Interviewer: What surface does this nanobody cover on its target, an AA1-like domain-containing protein from Penicillium?

The target sequence: MKFSLPFCLALVTYITPALADGVAADVNIRYVDGEDEQISIFSDTGCYDTVNPTTSVRSIDVSQVDDRPKCIFYTDPGCKGDDWTIEVPKNSETGTKTQRFSRSFIVASLECFKAE

The starting nanobody: QVQLQESGGGLVQAGGSLRLSCAASGRTLSILAMGWFRQAPGKEREFVAAINWRGGDTKYVDSVKGRFTISRDNSKNTVYLEMNSLKPEDTAVYYCGAGPRWITGKRFDKLYDYWGQGTQVTVSS

Folding the sequences together gives this model.
């Protein structure tokens, strides 16, 4: 279903990237094979499917770009399956939250939201 | 939702220089990688160069290292490819590419989700 409301409209004169684009986060997924997948993502983008959904993840960074983000990571594409949340804490001096994994963990999709 | 417009192609003698430009419009905040690939007649498309829009990291195929420089102007949503010491082997259609992700290492084939229409570069001997 492609249709948002008619005239939903980038034409709302509130040229408010936060409303139109939602929260912005930079996500870095570090894989056990040494490759990184870095993603720029917004809450209104919806679900992002990773390009490496079968390689185990060593660590994930979530970095604040604008509003403080919360990102949910999923074991299946389309934001389905088991999930894990990473949220940048209030008053973070770096604006980045790093989660490390000591056991096998895969990420096939993710989505991000404004944290409360 | 991203549109890409290339410019700056043309005819140049071997040893010469050329500057390609690519302007992005539409939903440009979703771009993390921008850059270039090229295709010569009868050959597969080949990666040329990319730049990480936020971090400024760059990638180049080995055959252009030291001769080509990719750069960006965020205020114009534009990336540039400065091509120096051009060789007949550089003759190709050059395509701008953009996408929402950056993959480290030698992996080039998943950086771009959007493409421009291409600009011809011809290097005469």

Designer: It covers an acidic stretch of strand running through target Asp36, Glu37 and Gln38, along with nearby loops. The binder's CDR3 pairs with that strand backbone to backbone, while CDR1 reaches target Asp21, Phe42 and Asp44. Numbering is sequential along each chain, not by an antibody scheme. Every structure and effect here is computed, and none is confirmed by experiment.

Interviewer: What does Arg101Val do in the binder's CDR3?

Designer: It is predicted to be harmless. Arginine hydrogen-bonds to target Tyr48 and lies against Val51, whereas valine just rests on Tyr48. With no gain, the starting design stays.

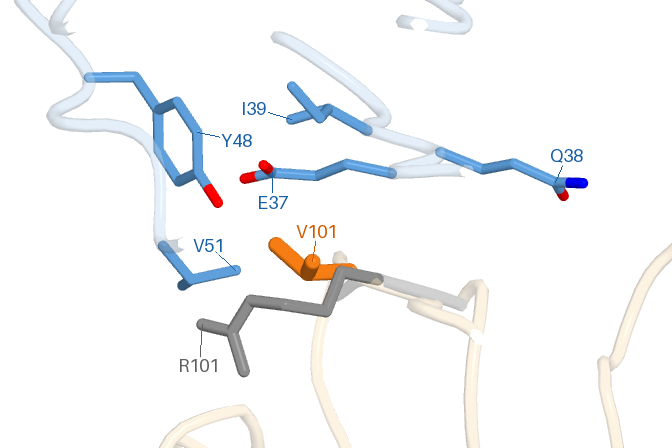
Arg101Val, with the old side chain gray, the new one orange, and target residues including Tyr48 and Val51 blue. These views use one predicted model apiece and draw its polar contacts as dashes; some don't hold up in repeat predictions, and the text doesn't count them.

Interviewer: And Ile103Leu, in the same loop?

Designer: It is predicted to stabilize the complex greatly, and becomes the best design so far. Both side chains touch target Glu37 and Val51. Binder Arg107 gains a hydrogen bond to target Asn52, while binder Arg54 loses its packing against Asp26. Leucine branches farther from the backbone, which may let the loop settle better.

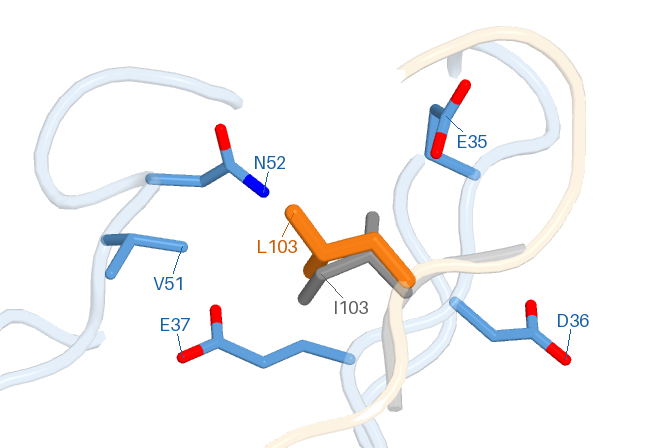
Ile103Leu beside target Glu37, Val51 and Asn52.

Interviewer: What about Ser30Arg in CDR1?

Designer: This candidate is predicted to bind more tightly, so the substitution is kept. Serine only grazes target Phe42. Arginine lies against that ring and forms salt bridges with Asp21 and Asp44, so its length and positive charge seem to suit this acidic patch.

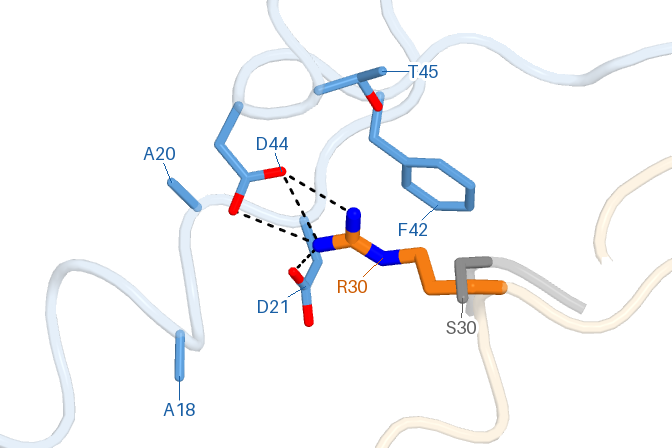
Ser30Arg with target Asp21, Phe42 and Asp44.

Interviewer: How does Pro100His fare in CDR3?

Designer: It is predicted to be neutral and is not adopted. Proline now only brushes target Gln38 and Ile39, and histidine brushes Ile39 alone, so little appears to be at stake.

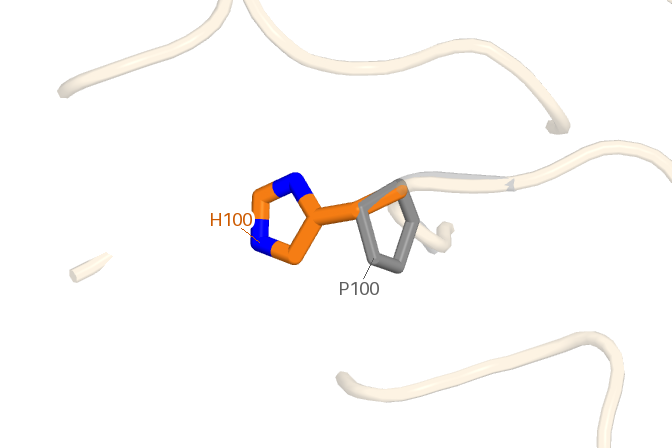
Pro100His, with the old binder overlaid on the new pose and no target residue near enough to draw.

Interviewer: And Leu29Ser in CDR1?

Designer: It is predicted to be helpful, and joins Leu103 and Arg30 in the best design so far. Leucine and serine both make only glancing contact with target Asp21 and Phe42, so the contacts do not explain the gain.

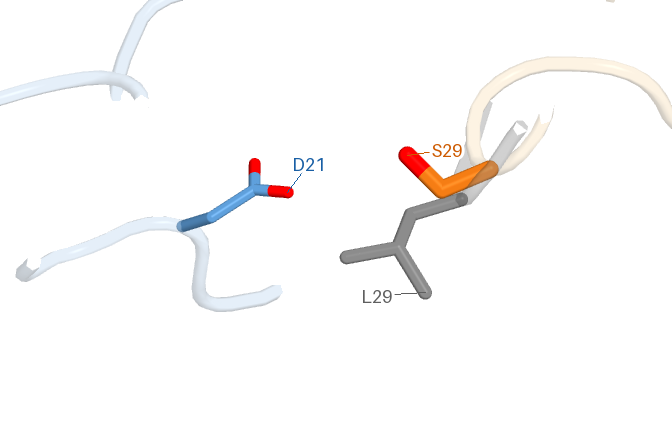
Leu29Ser near target Asp21.

Interviewer: What happens with Thr104Asn in CDR3?

Designer: It is predicted to destabilize the complex severely. Both residues pair with target Asp36 backbone to backbone and lean against it. Threonine's hydroxyl also bonds to the Asp36 backbone, while asparagine bonds to the side chain instead. That hydroxyl may be what pins the loop to the strand, and threonine stays.

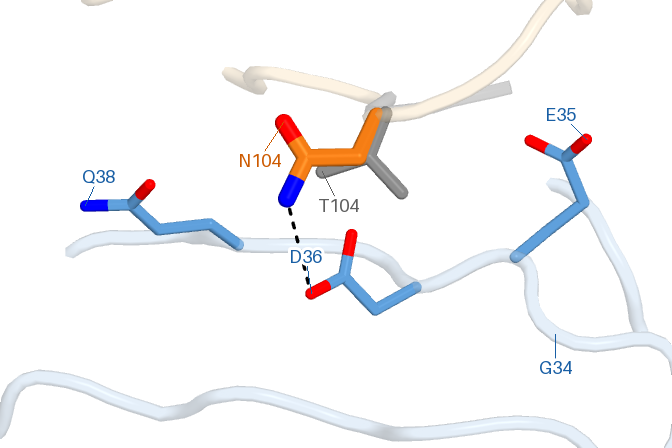
Thr104Asn beside target Asp36.

Interviewer: What does Arg101Val do in the best design so far?

Designer: Here it is predicted to be very harmful, so arginine stays. Valine again trades the Tyr48 hydrogen bond and Val51 contact for packing on Tyr48. This time binder Arg107 also loses its contacts with target Glu35 and its hydrogen bond to target Asn52, although the binder gains contacts with Gln38 and Ile39. A substitution tolerated earlier may now disturb an arrangement that arrived with Leu103.

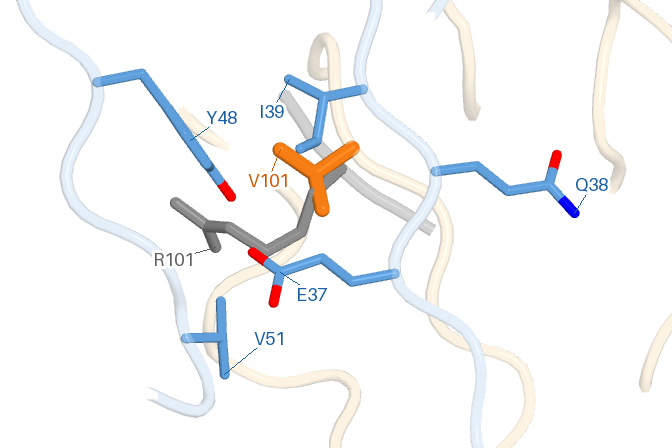
Arg101Val with target Gln38, Ile39, Tyr48 and Val51.

Interviewer: And Trp102Tyr, next door?

Designer: The candidate is predicted to bind more weakly and is set aside. Tyrosine keeps both the backbone pairing and the packing with target Gln38. Its smaller ring may cover that residue less well, though the contacts show no clear loss.

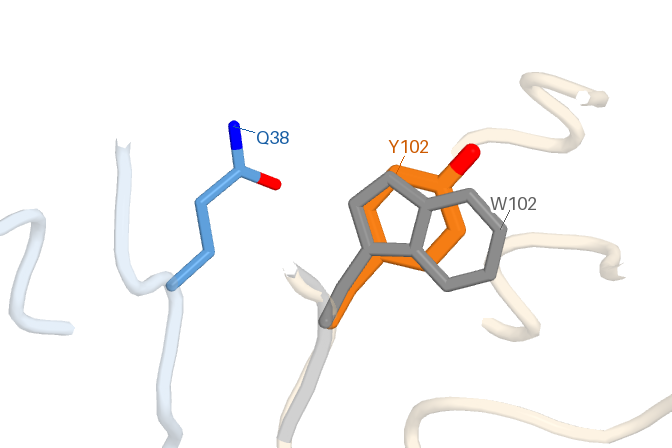
Trp102Tyr beside target Gln38.

Interviewer: What about Arg107Lys, farther along CDR3?

Designer: It is predicted to be harmless, but brings no gain and is not kept. Lysine preserves the salt bridge to target Asp33, the contact with Glu35 and the hydrogen bond to target Asn52, giving up only the packing against Asn52. Either long, positive side chain seems to serve.

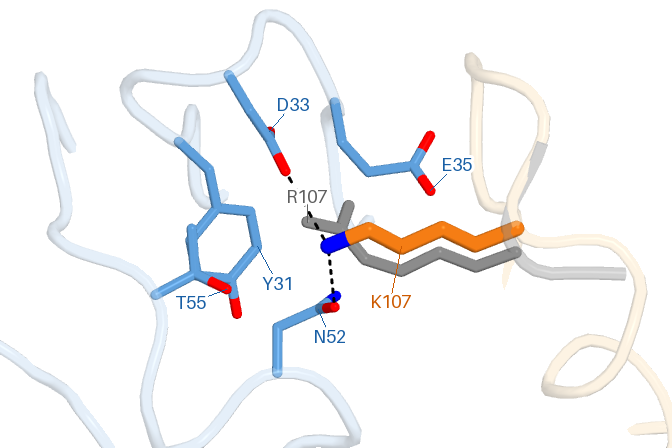
Arg107Lys among target Asp33, Glu35 and Asn52.

Interviewer: How does Arg101Tyr fare?

Designer: It is predicted to destabilize the complex greatly. Arginine reaches target Tyr48 and Val51, but with tyrosine the binder has no reliable placement, so new contacts cannot be read. Given the valine result too, this design seems to depend on arginine's reach or charge.

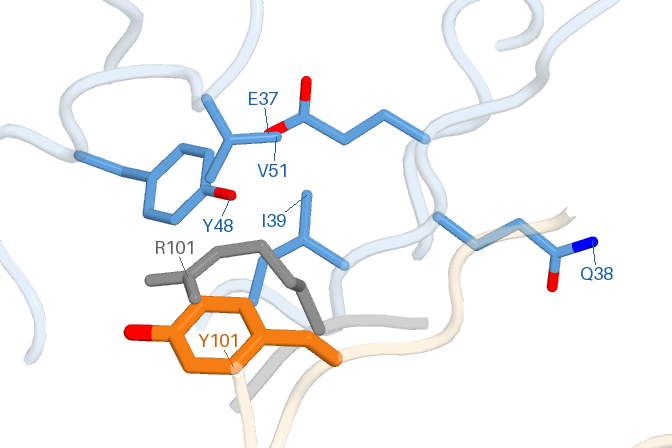
Arg101Tyr with target Tyr48 and Val51.

Interviewer: And Gly105Ser in CDR3?

Designer: It is predicted to be harmful, and glycine stays. Glycine hardly meets target Glu35, while serine hydrogen-bonds to it through both backbone and side chain. However, binder Arg107 stops packing against Glu35, and binder Arg30 loses its salt bridge to Asp21. Those losses may outweigh the new bonds.

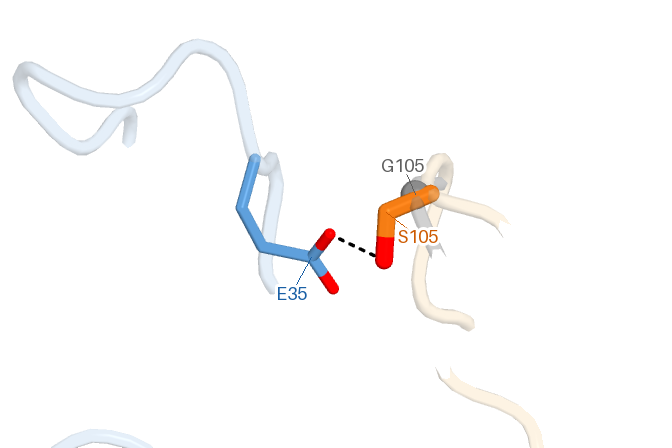
Gly105Ser beside target Glu35.

Interviewer: What does Leu103His do?

Designer: This candidate is predicted to bind far more weakly and is dropped. Leucine sits against target Glu37 and Val51, whereas histidine leaves the binding pose uncertain. A flat, polar ring may be a poor match for a spot that accepts isoleucine and favors leucine.

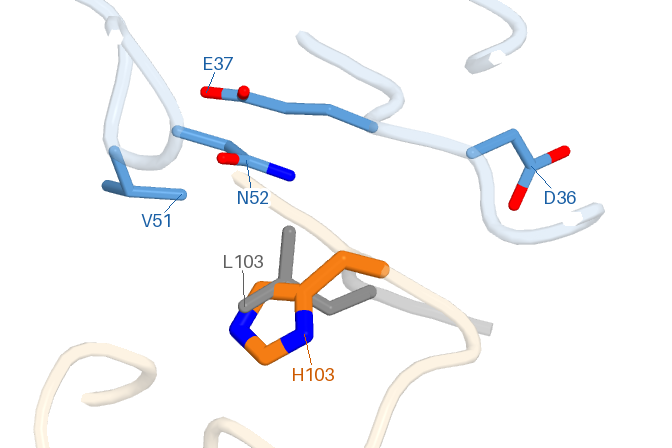
Leu103His with target Glu37 and Val51.

Interviewer: What about Gly105Arg?

Designer: It is predicted to be neutral, so it is not adopted. Unlike glycine, arginine lies against target Gly34 and Glu35 and hydrogen-bonds to both. The two losses seen with serine recur, but binder Lys106 gains a salt bridge to Asp33 and binder Thr104 a backbone bond to Glu35. These extras may offset the cost.

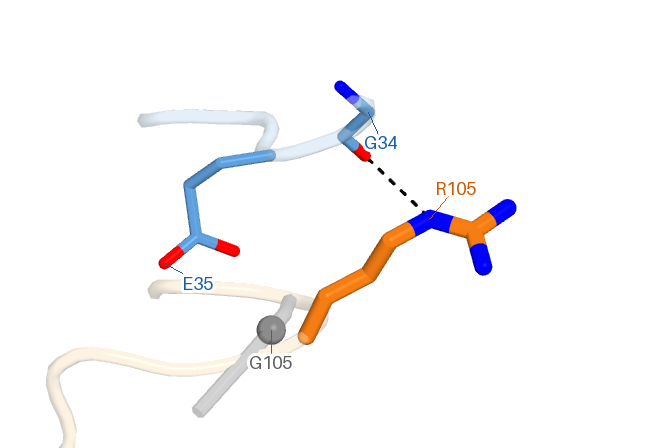
Gly105Arg beside target Gly34 and Glu35.

Interviewer: And Thr104Gly?

Designer: It is predicted to be very harmful, so threonine remains. Glycine still pairs with the backbone of target Asp36, but has no side chain to pack or bond with, and it may loosen the loop. Together with asparagine, it suggests that backbone pairing alone is not enough.

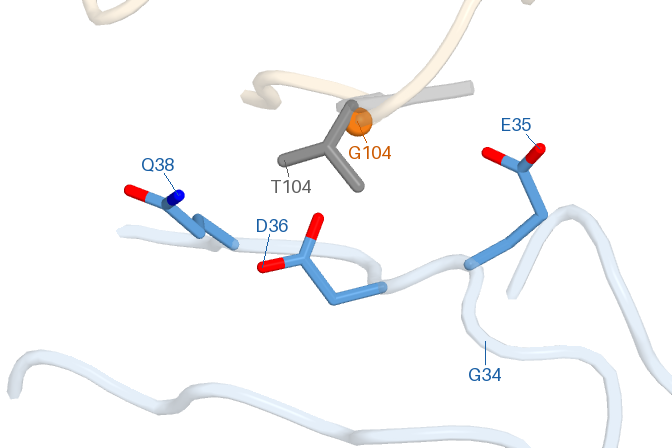
Thr104Gly beside target Asp36.

Interviewer: How does Arg27Lys fare in CDR1?

Designer: It is predicted to be harmless, with no gain to carry forward. Both residues form a salt bridge with target Asp44, so the charge probably matters more than the group that carries it.

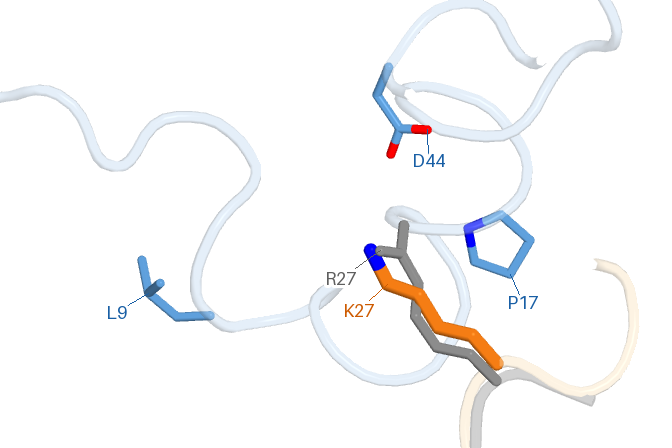
Arg27Lys near target Asp44.

Interviewer: What happens with Arg107Ile?

Designer: It is predicted to destabilize the complex severely and is not kept. Arginine engages target Asp33, Glu35 and Asn52, while isoleucine holds no lasting contact. Binder Arg101 and Lys110 also stop packing against target Val51. Since lysine is tolerated, the likely requirement is a positive charge with enough reach.

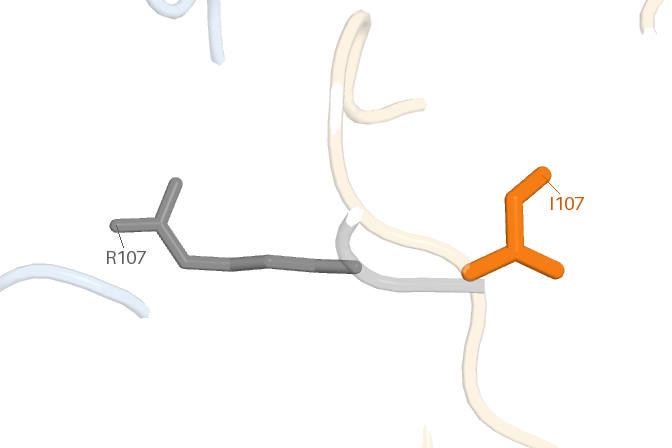
Arg107Ile, with the old binder overlaid on the new pose and no target residue near enough to draw.

Interviewer: Which design comes out best overall?

Designer: The one carrying Leu29Ser, Ser30Arg and Ile103Leu. It is predicted to bind far more tightly than the start, though confidence in the modelled interface is only moderate.

Its sequence: QVQLQESGGGLVQAGGSLRLSCAASGRTSRILAMGWFRQAPGKEREFVAAINWRGGDTKYVDSVKGRFTISRDNSKNTVYLEMNSLKPEDTAVYYCGAGPRWLTGKRFDKLYDYWGQGTQVTVSS

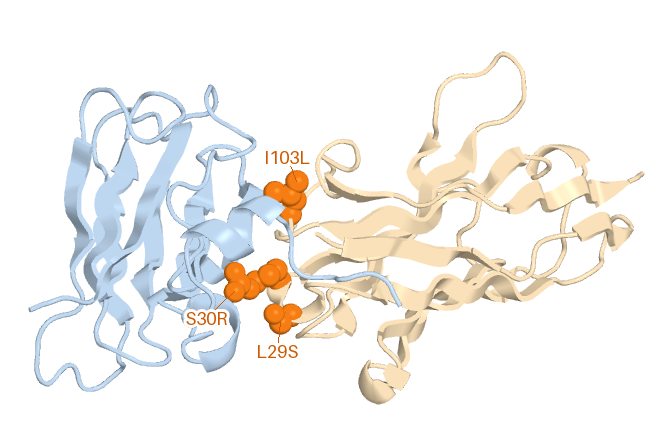
The whole final complex, with the target pale blue, the binder pale orange and the substituted side chains as orange spheres.

Interviewer: So what does this target want from a binder?

Designer: The predictions favor a CDR3 paired along the target strand, with binder Trp102 on Gln38, Thr104 on Asp36, and Leu103 against Glu37 and Val51. Around that core they favor long, positive side chains on the binder: Arg101 toward Tyr48, arginine or lysine at 107 toward Asp33 and at 27 toward Asp44, and Arg30 spanning Asp21 and Asp44. Serine is preferred to leucine at binder position 29, for unclear reasons.

In this design, they argue against valine or tyrosine at binder position 101, tyrosine at 102, histidine at 103, asparagine or glycine at 104, and isoleucine at 107. Extra hydrogen bonds from position 105 bring no predicted gain, so a new contact is best weighed against what it displaces.